User: A proline in a loop of the target, a Ralstonia type III effector chaperone, has phenylalanine and isoleucine side chains of a helical minibinder gathered around it. How do mutations change this interface?
Target: MDTHAFAPLPNARDTNDAQLAGTYLDALLQRAHELTHAAARALGLDEPAAAQAADDGGVVLNGTLVTVTPMPLEGLAGDGTLVVSATLGCRVDGLDAQTLCDILAHAPGVLAVYNAAIGCQPDGTLVVHRMVPVRDTAFDTLAEDMFVTQQLAALLGDAATQGRAPQ
Starting binder: MTKKMKEFLKTLSPEEREEFYYLQKAFYPIFKKKFKSFGIDLEKNEEAYDEFLIKIVRVGLKRLAFFKRHR

This is the structural model for those sequences.
Amino acid sequence: MDTHAFAPLPNARDTNDAQLAGTYLDALLQRAHELTHAAARALGLDEPAAAQAADDGGVVLNGTLVTVTPMPLEGLAGDGTLVVSATLGCRVDGLDAQTLCDILAHAPGVLAVYNAAIGCQPDGTLVVHRMVPVRDTAFDTLAEDMFVTQQLAALLGDAATQGRAPQ
Amino acid sequence: MTKKMKEFLKTLSPEEREEFYYLQKAFYPIFKKKFKSFGIDLEKNEEAYDEFLIKIVRVGLKRLAFFKRHR
């Protein structure tokens, strides 16, 4: 395929690069919507609930809020990245300093084992974020990634608060 | 900042603006490097960057709304 039958106008190349980045983001957003819908179905939600989960970008799983956020953290040729996040069920202002430090002491292991980070939303809610690369089988595996992230959040939160149900 | 970004920011609540500023501060250096690897200089393509950031912030705002509904 010839690449240079006609040279484009000088500004057309800059416009094409910006449009390519925008098109990539739009495709990633649509793919995340599709994957979240499929994952919600795989987790047992019925069709109306799964459609809502895809629109929300998240589900409640085992009493834990779990979201899927597409992030363009790879190059344009990459498949993209999904950040799967789950709440710990506690707020930073509800913890004494020692308990907060104990939770944060897990950060190196959480990063090394799960490629995840412990964070805090603006309202003080503790959350864990896990980076999940989009793959050929992400349709079949996102539900598992959401479940794993929820379990990690529950584990980290048990030190500070009761779980969603009696242990 | 572009006029499009200024108009977008006016539509946000104070909580939404805090989330926007957090995302911009945390991710701007990373996005700057990513756009440069695509051949896009953010200093020369501010409008394209702002459009890209607006899309990302809207995704984040949906997640924030979801969290607030289910807190």

Reply: That proline is the target's P72. Every structure and binding effect here is computed, not measured. Each trial mutates the binder and is compared with the baseline, the best design so far.

User: Binder F38 touches target G75, and F52 touches target L25 and P72. Binder R63 hydrogen-bonds to target T69 and nearby backbone, while F66 rests on target V59 and L65. Would F38Y+F52Y+R63S+F66Y help or hurt?

Reply: Hurt badly, the prediction says, and no reliable pose emerges. Serine probably cannot reach arginine's partners, but the added hydroxyls could also contribute.

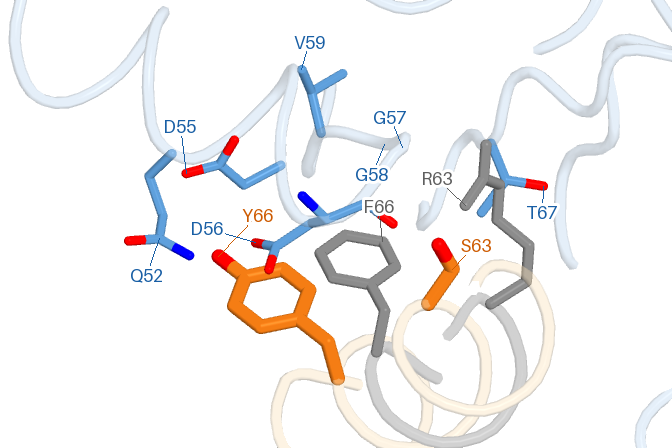
R63S and F66Y near target D56, G57, V59 and T67, with the variant laid onto the earlier pose, old side chains gray, new ones orange and target residues blue. In every panel, a dashed line is a polar contact in that particular model; the text counts only contacts that most of the models share.

User: Binder K55 lies against target L25 and forms a salt bridge with D26. What's the binding outcome of K55N?

Reply: A large predicted reduction, with no dependable placement. Shorter, neutral asparagine presumably gives up both the charge pairing and the packing.

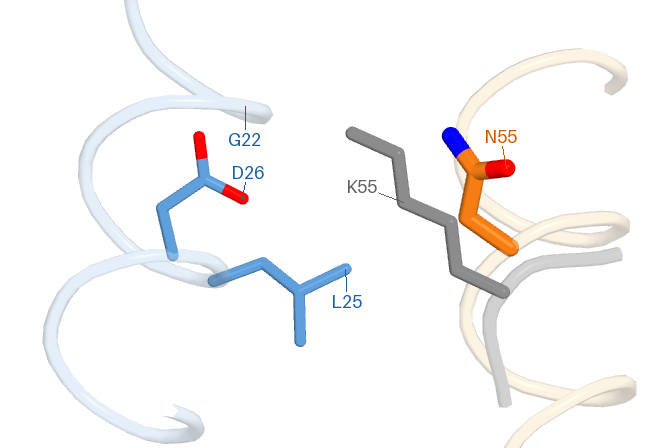
K55N near target G22, L25 and D26.

User: Binder R69 pairs with target D56. Rate R69E as a modification.

Reply: Harmful, most likely. The modelled pose becomes uncertain, plausibly because attraction to the aspartate turns into repulsion.

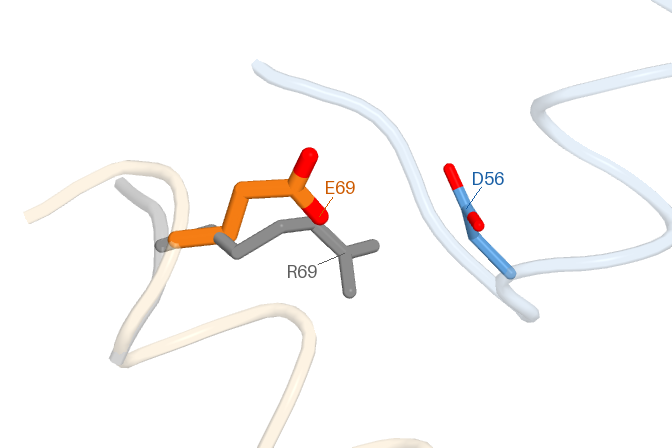
R69E near target D56.

User: Binder F27 grazes target M71, F38 meets target G75, and R63 supplies those hydrogen bonds. How does F27P+F38L+R63I affect recognition?

Reply: Predicted recognition suffers, and the binder finds no clear position. Proline may disrupt the second helix, and isoleucine has no side-chain hydrogen-bond donor, but their effects are inseparable here.

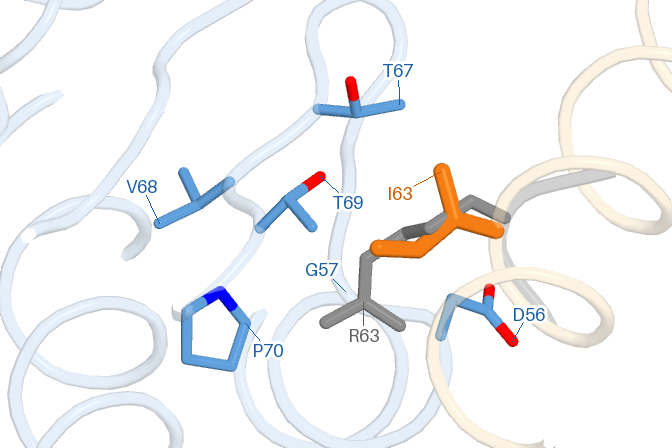
R63I near target D56, G57, V68 and T69.

User: What's the likely effect of F27L alone, at that light contact with target M71?

Reply: Likely a loss in binding, with no trustworthy pose. So faint a contact hardly explains it; perhaps the ring supports the binder's own fold.

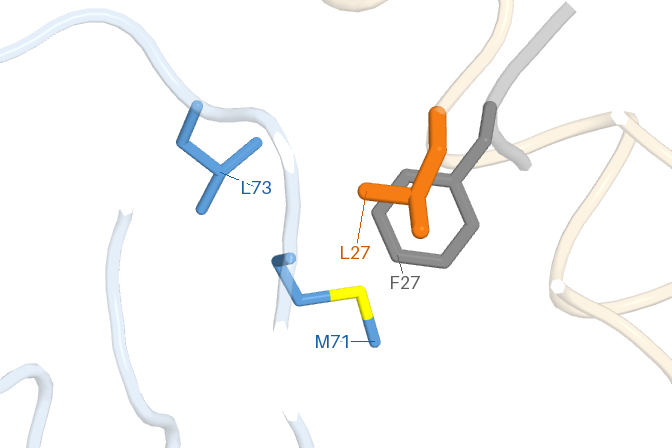
F27L near target M71 and L73.

User: Binder E19 brushes target P122, loop residue I40 touches target D17, and binder V59 meets target P70. Would E19Y+I40Y+V59I help or hurt?

Reply: Hurt, by prediction, leaving the placement unresolved. All three side chains grow, so crowding is possible.

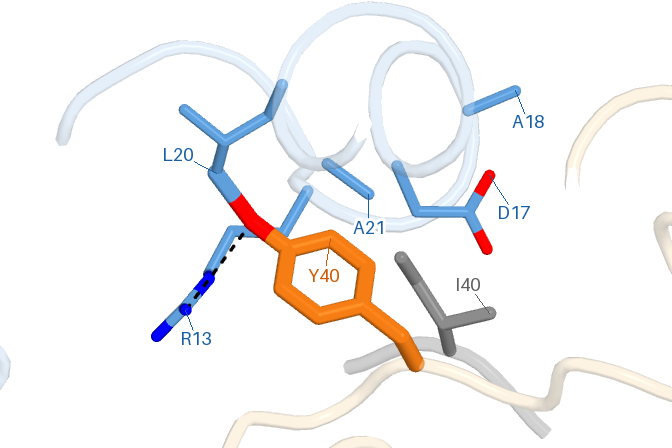
I40Y near target D17, A18, L20 and A21.

User: Binder F35 rests on target A21. What's the outcome of F35L?

Reply: No meaningful shift is predicted. Leucine makes no lasting target contact, but binder I40 and F52 take over A21, which may compensate. The baseline stays.

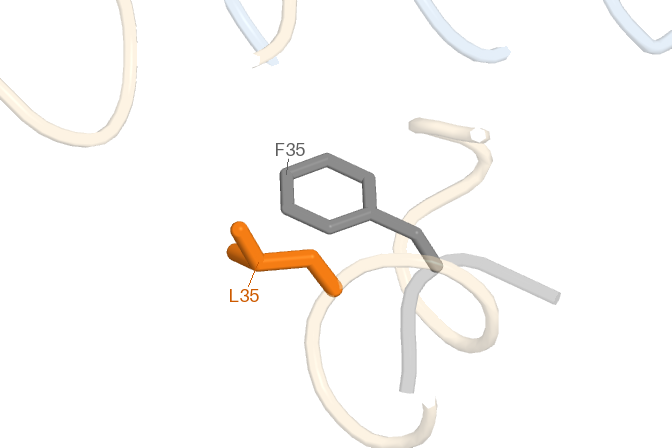
F35L, with the old binder laid onto the new pose and no target residue close enough to draw.

User: Binder F27 skims target M71, and F52 covers target L25 and P72. On the third helix, F67 and H70 share target L65, also reaching Q121 and V60 respectively. Rate F27Y+F52Y+F67M+H70M.

Reply: Neutral, most likely, so none is kept. Binder Y27 settles against M71, Y52 retains only L25, and the methionines preserve contact with L65, Q121 and V60. Small gains and losses may cancel.

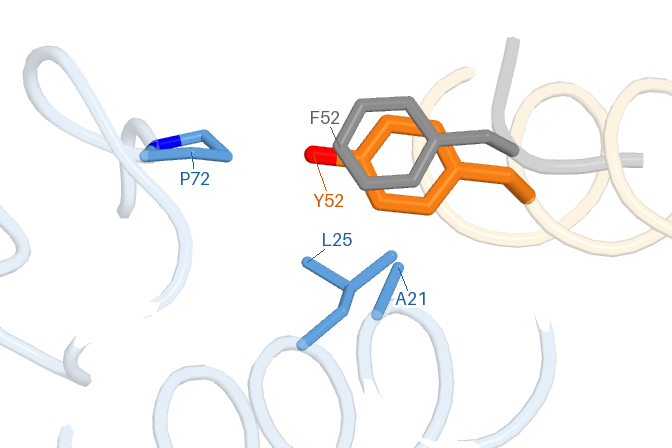
F52Y near target A21, L25 and P72.

User: Binder F35 and A48 touch target A21 and A18, F52 sits on target L25 and P72, and R69 pairs with target D56. What does F35S+A48Y+F52L+R69Y do to recognition?

Reply: It suffers greatly in the prediction, which yields no convincing complex. The lost salt bridge and a bulky ring replacing alanine are both suspects.

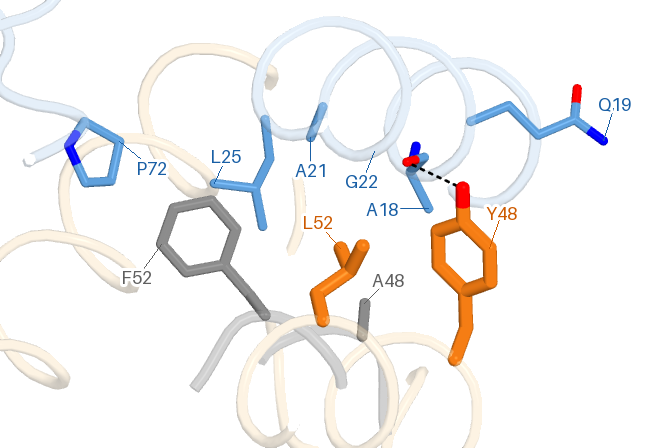
F52L and A48Y near target A18, A21, L25 and P72.

User: Binder K34 hydrogen-bonds to the backbone of target L73, I40 contacts target D17, and K55 pairs with target D26. What's the likely effect of K34N+I40N+K55N?

Reply: Likely a large loss, without a settled pose. K55N does similar damage alone, so this says little about the other two.

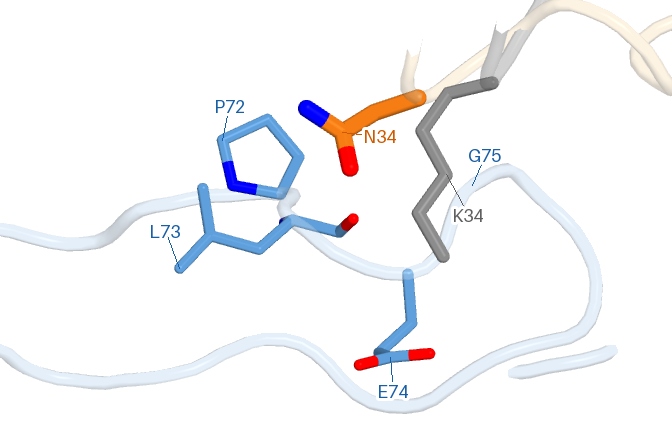
K34N near target P72, L73, E74 and G75.

User: Binder E19 is at the fringe by target P122, K55 meets target L25 and D26, and F66 lies across the target's strands. Would E19L+K55M+F66Y help or hurt?

Reply: Hurt severely, as modelled, with no credible placement. Methionine offers length without charge, which fits a need for the D26 salt bridge, though E19L or F66Y could be responsible.

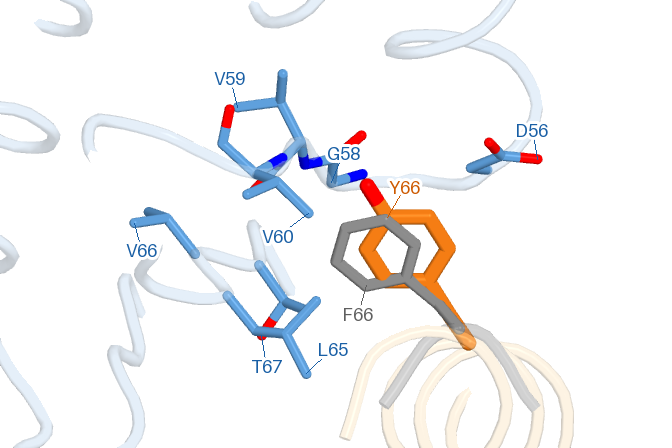
F66Y near target V59, V60, L65 and T67.

User: Binder F52, on the third helix, spans target L25 and P72. What's the outcome of F52N?

Reply: A large predicted improvement, and this becomes the baseline. Binder N52 keeps L25 and releases P72, while binder I30 reaches target L73 and K55 hydrogen-bonds to target G22's backbone. A small polar residue may let the helices seat differently. Size alone is an uncertain explanation, since leucine appears only in a group that fares poorly.

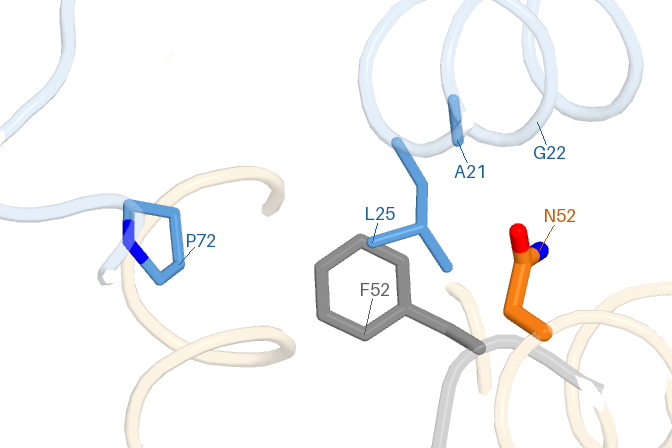
F52N near target A21, G22, L25 and P72.

User: Binder K34 now lies on target Y24 and P72 and pairs with D79. Binder A26 and Y49 have no persistent target contact. Rate A26L+K34M+Y49K.

Reply: Beneficial, most likely, and all three carry forward. Binder M34 keeps Y24 and P72 without the salt bridge, and F38 gains target A21. Methionine may suit those nonpolar rings, but L26 and K49, still out of contact, could act indirectly.

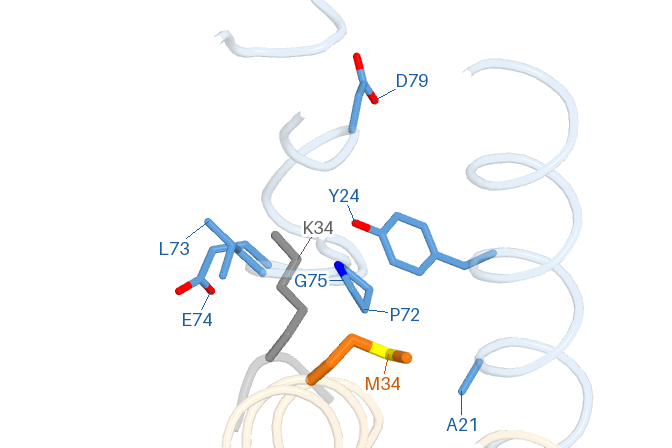
K34M near target Y24, P72 and D79.

User: Binder I40 now sits against target D14, D17 and A18. How does I40L affect recognition?

Reply: Predicted recognition improves, so it joins the baseline. Leucine touches the same residues, while binder S37 gains a hydrogen bond to target L76's backbone. Different branching might ease the binder's loop into place.

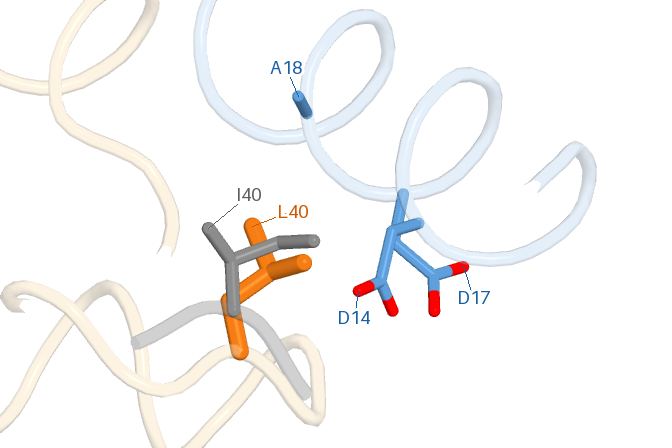
I40L near target D14, D17 and A18.

User: Binder F38 now nestles among target L20, A21, Y24, G75 and L76. What's the likely effect of F38M?

Reply: Likely a large loss. Methionine retains only A21 and Y24, binder S37 loses its hydrogen bond, and binder F31 leaves target P72. The broad ring seems to join the target's helix and loop as a slender chain cannot.

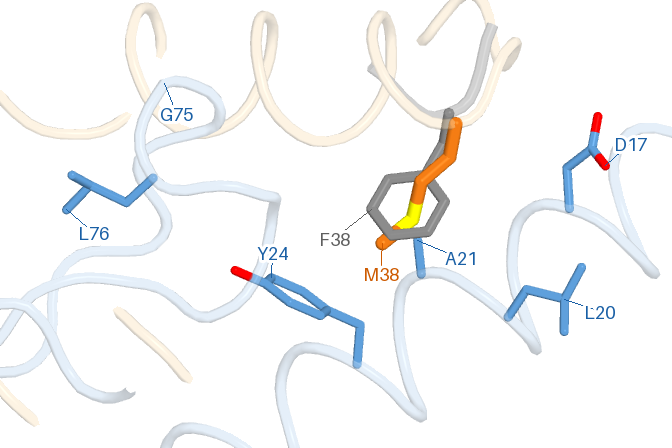
F38M near target L20, A21, Y24, G75 and L76.

User: Binder F27 touches target M71, and binder V59 touches target L29 and P70. Binder F67 covers target L65, T67, T87 and Q121, while E43 has no regular partner. Would F27Y+E43D+V59K+F67R help or hurt?

Reply: Help, by prediction, and all four are kept. Binder Y27 adds packing on P72 and a hydrogen bond to P70's backbone. Binder K59 retains L29, R67 retains L65 and Q121, and D43 stays out of contact. The new hydrogen bond may contribute, but F27Y is never tested alone, and its earlier group is neutral.

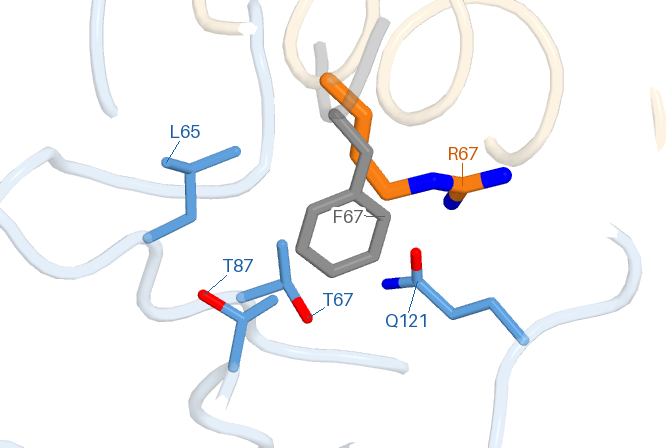
F67R near target L65, T67, T87 and Q121.

User: Which design is best overall?

Reply: This last one, carrying A26L+F27Y+K34M+I40L+E43D+Y49K+F52N+V59K+F67R. It is predicted to bind far better than the start, with a confidently modelled interface.
Final binder: MTKKMKEFLKTLSPEEREEFYYLQKLYYPIFKKMFKSFGLDLDKNEEAKDENLIKIVRKGLKRLAFRKRHR

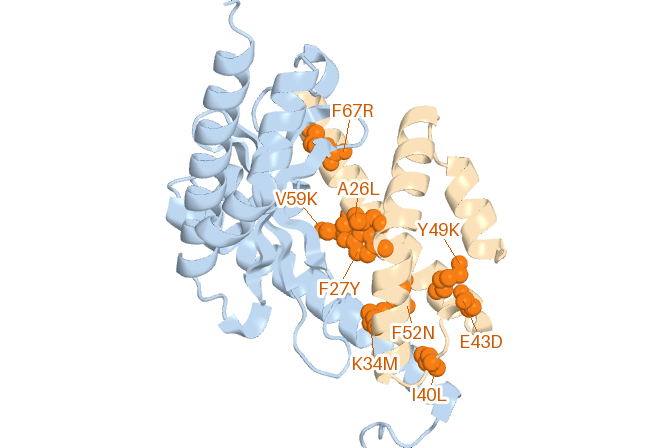
The final complex, with the target pale blue, the binder pale orange and side chains that differ from the start as orange spheres.

User: What does this target want from a binder?

Reply: The predictions favor nonpolar packing with well-placed positive charges. On the binder, phenylalanine at 38 fills the space between target L20, Y24 and L76. Binder Y27, I30, F31 and M34 surround the target's P72 loop. Leucine at 40 and small, polar asparagine at 52 each improve predicted binding on their own.

They also favor keeping binder K55 and R69 opposite target D26 and D56. Binder R63 hydrogen-bonds to target T69, and F66 and H70 cover target V60 and L65, though no trial isolates these binder positions. Binder position 35 tolerates leucine, at least in the starting design.

They argue against asparagine at binder position 55, an acid at 69, and trading the ring for leucine at 27 or methionine at 38.